A glutamate on a helix, with a lysine and a histidine about one turn away, marks the site we study on a bacterial HicA family toxin from a type II toxin-antitoxin system. The site also spans neighbouring strands and loops, and our binder is an antibody Fv. Every structure here is computed, and every change in binding is a model's judgement of the interface rather than a measurement.

The target: MRSYSSREVIKILKADGWYEVHCVGDHHQFKHPTKKGRVTVPHPVKDVTQFVLKHISEQSGIVFT

The starting antibody: VH: QVQLQQSGPELVRPGVSVKISCKGSGYNFKNSGMHWVKQSHAESLEWIGVIYPIDGEANYNQKFKDKATMTVDISSSTAYLELARLTSEDSAIYYCARTSSGGNGADYWGQGTLVTVSS VL: DIVMTQTPKFLLVSAGDKVTITCKASQSILDELTWYQQKPGQSPKLLIYYASERAAGVPDRFTGSGYGTDFTFTISTVQAEDLAVYFCQQRFLGRYTFGGGTKVEIK

Predicted structure:
């Protein structure tokens, strides 16, 4: 699994239709017009950790390779 | 129908290891994280860790890092929890549970595997 | 690590009573909190996710609320079949911690 920055993760989320609805500290929450749930991304982060990225993948349904 | 079927009860002596299994069916096993949870008594759930079948990577609760080893066999859709050097403190019910679509929580749980460590 | 403090540990109530259970997180978890019900002899069952969203098939008498560090779970009119242990769990950024549990008994 390659490394992703939080900026890259957010770009991928927005391309999939996720939009930011809330920000508390460094934590950005996203919703999707047709998908249930939320995605939370720590930002800014140069390298999102493997297990944070897996959590984001489960929340969003996006596969990160 | 999503099902998580765990292996049967284990009665073991102190100092040995035990390996319990959790077979997933009715969903794409590769696409969901598999959690393991220890229940020492009715009011005690402890998260052991999660394993991701897609790449076999495991994230452990630090408390269990020297006790537990999680593995998967994708070809049999089975997750495994191995507990090493058992003591009486390891006697508990152990559950597997999968992550729901959308990461909302553990929506399906195995029936639990009772591990009893006799003195 | 995020510590979840769940109170009370035990409730003895009558059918029809309101049950209130709280969980406090040691740091903000936004709304990434789940509630589970475990009836005697059964596996845990997911009731509430994202602090306030009921899982499919969960009756309206079960509600949750909260954001940040303070979370509340309520059974508005408790029924005999609600005898169980209830657990909160935080799921913030891929870490997972259960609260200490609340045993609810019905007179």
């Amino acid at each position: 699994m390659r490394s992703y920055s939080s900026r890259e993760v957010i770009k991928i989320l927005k391309a999939d239709g996720w939009y930011e609805v809330h920000c508390v500290g460094d934590h950005h929450q996203f919703k999707h017009p047709t998908k249930k749930g939320r995605v939370t991304v720590p930002h800014p982060v140069k390298d999102v950790t493997q297990f944070v990225l897996k959590h984001i993948s489960e929340q969003s349904g996006i596969v990160f390779t | 129908q999503v099902q998580l079927q765990q292996s049967g009860p284990e009665l073991v002596r102190p100092g040995v290891s035990v390996k319990i299994s959790c077979k997933g069916s009715g969903y794409n096993f590769k696409n969901s994280g598999m959690h393991w949870v220890k229940q020492s008594h009715a009011e005690s759930l402890e998260w052991i860790g999660v394993i991701y079948p897609i790449d076999g990577e495991a994230n452990y609760n630090q408390k269990f890092k020297d006790k537990a080893t999680m593995t998967v066999d994708i070809s049999s859709s089975t997750a495994y929890l191995e507990l090493a050097r058992l003591t009486s403190e390891d006697s508990a019910i152990y559950y597997c549970a999968r992550t729901s679509s959308g990461g909302n929580g553990a929506d399906y749980w195995g029936q639990g595997t009772l591990v009893t460590v006799s003195s | 690590d995020i510590v979840m403090t769940q109170t009370p540990k035990f409730l003895l109530v009558s059918a029809g009573d309101k049950v209130t259970i709280t969980c406090k997180a040691s740091q903000s978890i936004l709304d990434e909190l789940t509630w589970y019900q475990q009836k005697p002899g059964q596996s845990p069952k997911l009731l509430i996710y994202y602090a306030s969203e009921r899982a499919a098939g969960v009756p309206d008498r079960f509600t949750g609320s909260g954001y940040g560090t303070d979370f509340t779970f309520t059974i508005s009119t408790v029924q005999a079949e609600d005898l169980a242990v209830y657990f909160c769990q935080q799921r913030f950024l891929g870490r997972y911690t259960f609260g200490g549990g609340t045993k609810v008994e019905i007179k």

Numbering runs sequentially along each chain. Antibody residues are marked heavy or light; all others belong to the target.

Problem: Which better describes light Leu30Ile/Asp31Thr, a stronger binder than the starting design or a weaker one?

Solution: A weaker one, by prediction. In CDR-L1, light Leu30 rests on Val24 and Gln29, whereas isoleucine shifts to His27. Light Thr31 keeps the hydrogen bond to Gln29 but, being uncharged, loses aspartate's salt bridge to Arg38. Either change could be costly, and the starting design remains the current lead.

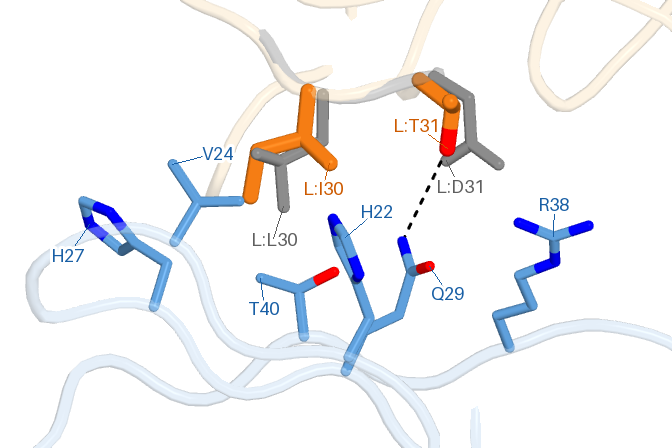
Light Leu30Ile/Asp31Thr near Val24, His27, Gln29 and Arg38, with old side chains gray, new ones orange and target residues blue. Dashes in these pictures mark polar contacts in a single prediction; the text goes by what most predictions agree on, which may be fewer bonds.

Problem: Does heavy Thr99Leu with light Phe92Met/Leu93Ser compromise recognition of the target?

Solution: Yes, predicted recognition suffers badly. In CDR-H3, heavy Thr99 hydrogen-bonds to Glu58, while leucine here finds no lasting contact. In CDR-L3, light Met92 still lies against His27, but the small, polar light Ser93 gives up leucine's packing on Thr40 and Val52. We cannot apportion the blame among these substitutions.

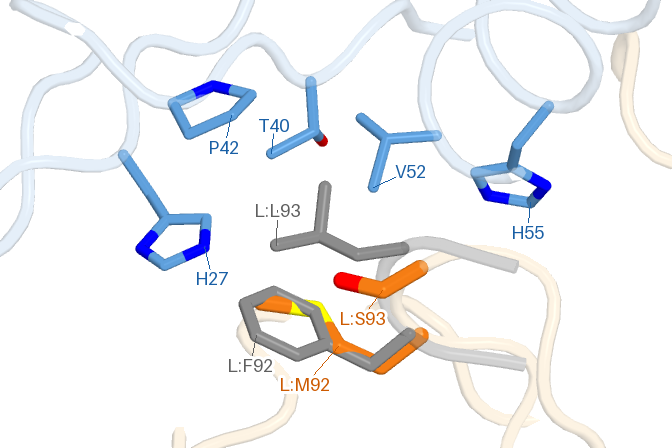
Light Phe92Met/Leu93Ser near His27, Thr40 and Val52.

Problem: What is the expected binding outcome of heavy Thr99Val with light Glu32Thr?

Solution: Probably much diminished binding. Heavy Val99 touches Glu58 without a hydrogen bond, though heavy His35 now supplies one. Light Glu32 in CDR-L1 bonds to Thr40, His55 and Gln59; threonine seems too short to replace it and only grazes Gln29 and Thr40.

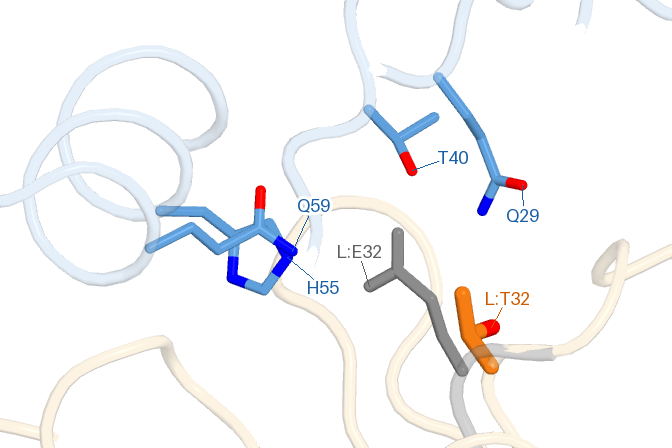
Light Glu32Thr near Gln29, Thr40, His55 and Gln59.

Problem: What would you expect light Leu30Gln/Phe92Tyr to do to the strength of binding, if anything?

Solution: Probably weaken it greatly. Light Gln30 trades packing on Val24 and Gln29 for hydrogen bonds to Thr40 and the His27 backbone. Light Tyr92 stays against His27 and adds a bond to it. New hydrogen bonds must pay for displaced water, and perhaps these cannot offset the lost packing.

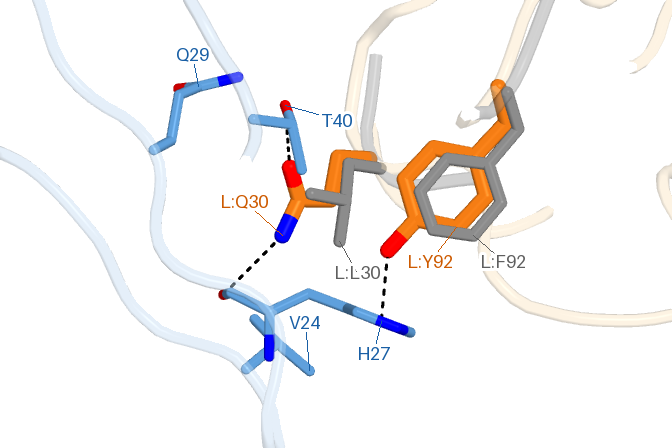
Light Leu30Gln/Phe92Tyr near Val24, His27, Gln29 and Thr40.

Problem: Would you tag heavy Tyr52Phe with light Leu93Lys as better, worse or a tie?

Solution: Far worse, the model predicts. The ring at heavy 52, in CDR-H2, keeps Lys54 but exchanges Phe51 for Glu58. Light Lys93 retains Val52 and bonds to His27, yet leaves Thr40. A charge may be unwelcome where leucine sat, though it is not tested alone.

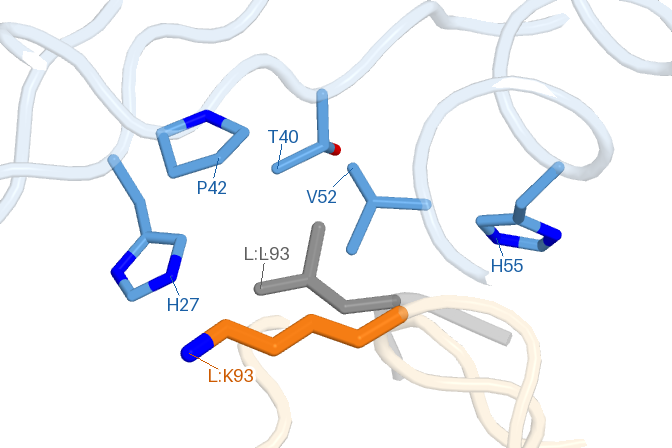
Light Leu93Lys near His27, Thr40 and Val52.

Problem: Which label suits heavy Gly102Ala with light Glu32Leu: beneficial, detrimental or neutral?

Solution: Strongly detrimental, as modelled. Heavy Gly102 in CDR-H3 makes a backbone hydrogen bond with Glu58, and leucine's side chain cannot reproduce the polar bonds of light Glu32. The variant cannot be placed reliably on the target, so we have no new contacts to read.

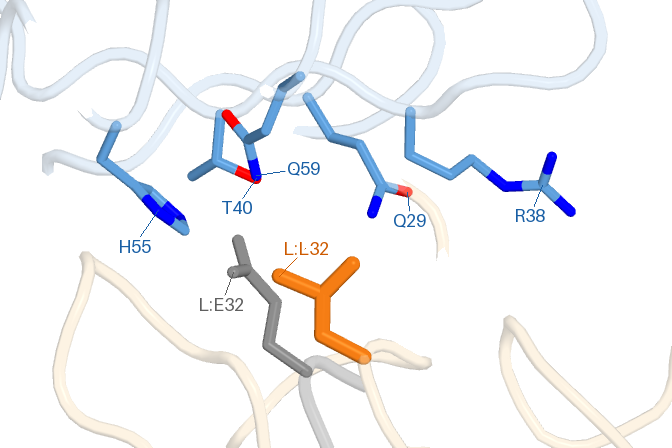
Light Glu32Leu with Thr40, His55 and Gln59.

Problem: Is heavy Ala58Thr with light Leu30Ala a stronger binder than the current lead, or a weaker one?

Solution: A much weaker one, by prediction. Heavy 58 in CDR-H2 has little contact as either residue. Light Ala30 loses Val24 and scarcely reaches Gln29, which suggests that this strand surface needs a larger side chain to cover it.

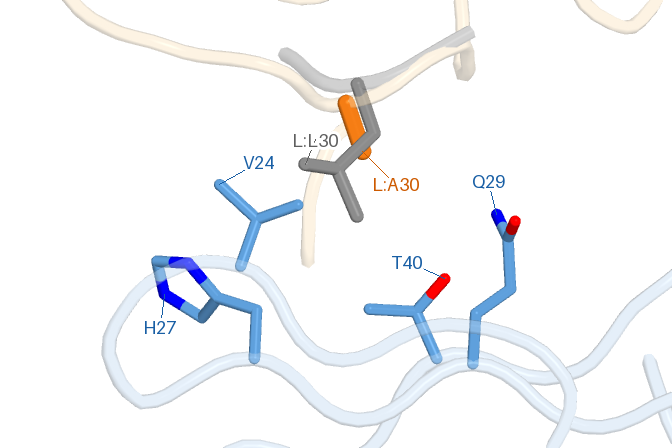
Light Leu30Ala near Val24 and Gln29.

Problem: Does heavy Asp55Tyr with light Tyr50Arg compromise recognition?

Solution: No, predicted recognition improves. Heavy Asp55 in CDR-H2 offers a salt bridge to Lys54. Tyrosine instead spreads across Met1, Lys54, Ser57 and Val63 and hydrogen-bonds to Ser57 and the Phe64 backbone, while heavy Glu57 takes over the salt bridge.

In CDR-L2, light Arg50 still covers Gly37 and Arg38, but loses tyrosine's bonds to Gln59 and the Arg38 backbone and brings like charges together. The new ring is therefore the likelier source of the gain. Both substitutions enter the current lead.

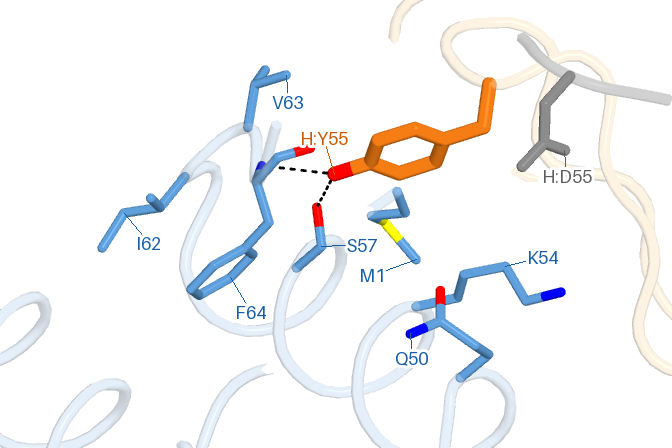
Heavy Asp55Tyr near Met1, Lys54, Ser57, Val63 and Phe64.

Problem: What binding outcome do you expect from light Leu30Gly/Gly94Arg?

Solution: Probably far poorer binding. Glycine removes the side chain that covers Val24 and Gln29. Light Gly94 in CDR-L3 bonds to His55 through its backbone, and arginine might crowd that approach. No dependable complex emerges, so this remains conjecture.

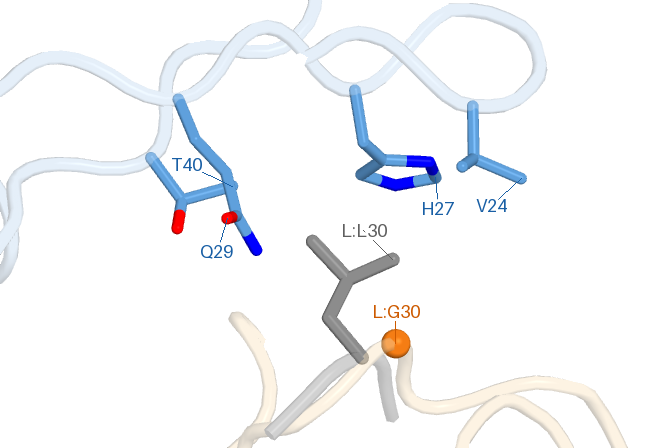
Light Leu30Gly with Val24 and Gln29.

Problem: What, if anything, should heavy Gly102Ser with light Asp31Ser/Leu93Ile do to binding strength?

Solution: Probably weaken it sharply. Heavy Ser102 gains a bond to the Lys36 backbone, and light Ile93 keeps Thr40 and Val52 while adding His27. However, light Ser31 loses both the Gln29 bond and the Arg38 salt bridge, and light Glu32 lets go of Thr40. Those polar losses plausibly outweigh the gains.

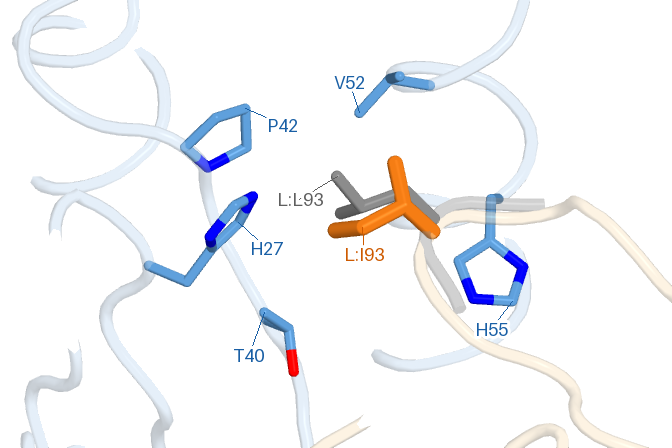
Light Leu93Ile near His27, Thr40 and Val52.

Problem: Is heavy Thr99Leu with light Arg50Tyr better, worse or a tie?

Solution: Better, the model predicts. Restoring light Tyr50 removes the like charge beside Arg38 and recovers the bond to its backbone, and light Glu53 now forms a salt bridge with Arg38. Heavy Leu99 packs against Glu58, whose hydrogen bond passes to heavy His35. Some bonds to His55 disappear, yet both substitutions are carried forward. The same leucine belonged to a losing variant in round two, so its company evidently matters.

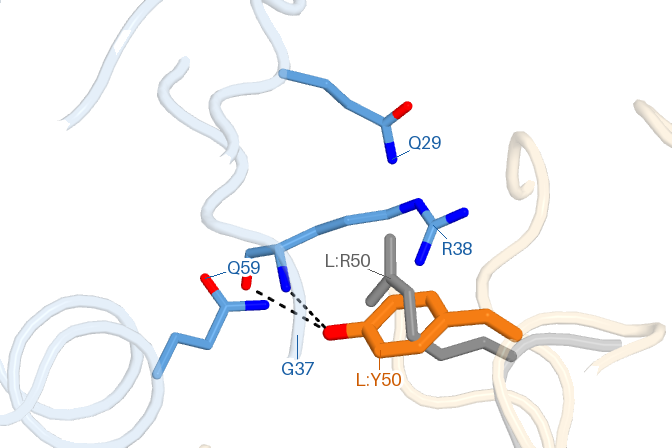
Light Arg50Tyr near Gly37 and Arg38.

Problem: Would you label heavy Ala58Asp with light Gly94Asp beneficial, detrimental or neutral?

Solution: Very detrimental, as modelled. Heavy 58 keeps the backbone bond to Lys54 that it acquired in round eight. Light Asp94 loses glycine's bond to His55 and lies against Phe51, displacing the contact made by light Arg95. A carboxylate is probably a poor partner for that hydrophobic ring.

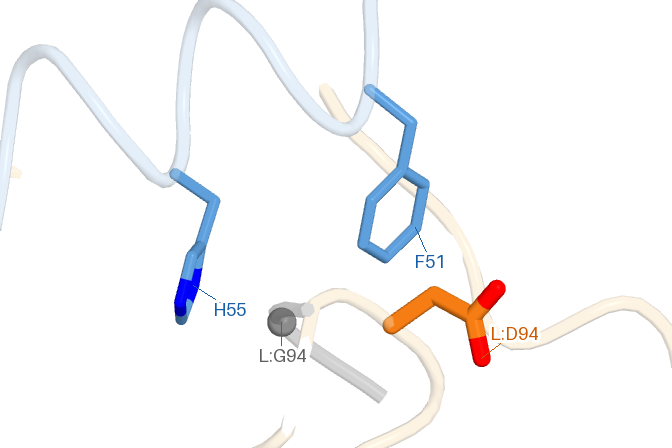
Light Gly94Asp near Phe51 and His55.

Problem: Does heavy Asn59Gly with light Tyr50Glu/Gly94Pro make a stronger binder or a weaker one?

Solution: A far weaker one, by prediction. Heavy Asn59 in CDR-H2 rests on Phe51 and bonds to its backbone and to Lys54, and glycine removes that side chain. Light Glu50 gives up the ring over Gly37 and Arg38, while proline restricts the backbone at light 94. The model finds no trustworthy arrangement, leaving the cause unresolved.

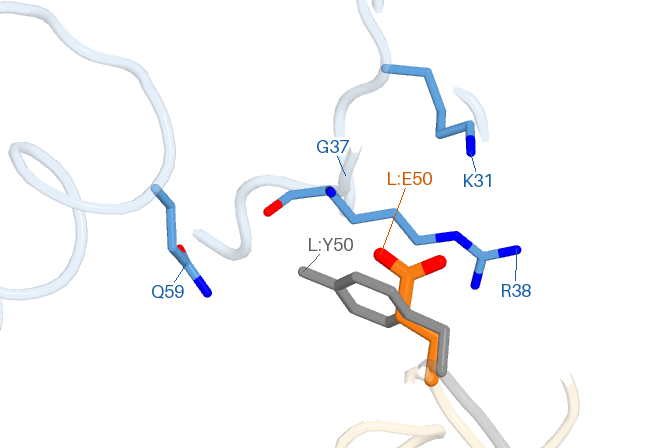
Light Tyr50Glu with Gly37, Arg38 and Gln59.

Problem: Does heavy Asn104Gly with light Tyr49Asp/Tyr50Phe compromise recognition?

Solution: No, recognition is predicted to improve. Light Phe50 keeps its packing on Gly37 and Arg38 without tyrosine's hydrogen bond, suggesting that the hydroxyl is dispensable. Heavy 104 in CDR-H3 loses only a faint touch on Lys36 and Gly37, and light 49, in the framework, holds no contact before or after.

Elsewhere, heavy Tyr52 gains a bond to Glu58 and light Glu32 one to Gln59, but the contacts do not clearly explain the improvement. All three substitutions join the current lead.

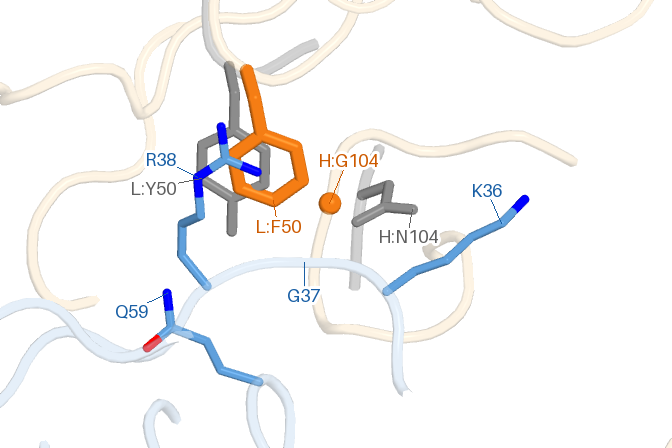
Light Tyr50Phe and heavy Asn104Gly with Lys36, Gly37 and Arg38.

Problem: What is the expected binding outcome of heavy Tyr52Phe with light Ser28Asp?

Solution: Probably about unchanged binding. Heavy Phe52 loses the bond to Glu58 but still packs on Lys54 and Glu58, and light 28 in CDR-L1 merely brushes Val24 either way. The ring seems to suffice, which casts suspicion on light Leu93Lys in round five, although the background differs. The current lead stands.

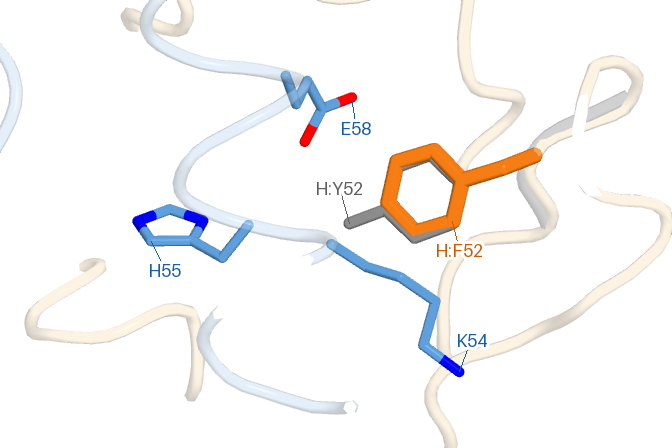
Heavy Tyr52Phe near Lys54 and Glu58.

The best design overall comes from round fourteen and carries heavy Asp55Tyr/Thr99Leu/Asn104Gly with light Tyr49Asp/Tyr50Phe. It is predicted to bind far better than the start, with a confidently modelled interface.

Its sequence: VH: QVQLQQSGPELVRPGVSVKISCKGSGYNFKNSGMHWVKQSHAESLEWIGVIYPIYGEANYNQKFKDKATMTVDISSSTAYLELARLTSEDSAIYYCARLSSGGGGADYWGQGTLVTVSS VL: DIVMTQTPKFLLVSAGDKVTITCKASQSILDELTWYQQKPGQSPKLLIDFASERAAGVPDRFTGSGYGTDFTFTISTVQAEDLAVYFCQQRFLGRYTFGGGTKVEIK

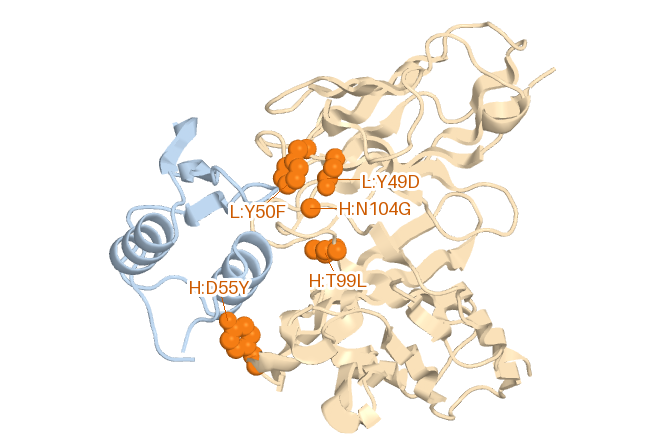
The whole final complex, with the target pale blue, the binder pale orange and side chains that differ from the start as orange spheres.

What does this target want? Along its helix, the predictions favor tyrosine at heavy 55 reaching Met1, Ser57 and Val63, an aromatic ring at heavy 52, and heavy Asn59 against Phe51. Heavy Glu57 answers the charge of Lys54, while heavy His35 and Leu99 give Glu58 a hydrogen bond and packing.

Across the strands and adjoining loop, they favor leucines at light 30 and 93, an aromatic ring at light 50, acids at light 31 and 53 for Arg38, and the long polar reach of light Glu32 to Thr40 and Gln59. Light 94 is best left as glycine beside His55.

They disfavor shrinking or polarizing those leucines, removing the acids at light 31 and 32, adding side chains at light 94 or heavy 102, and probably placing a positive charge beside Arg38. Since substitutions always arrive in groups, each preference is an inference.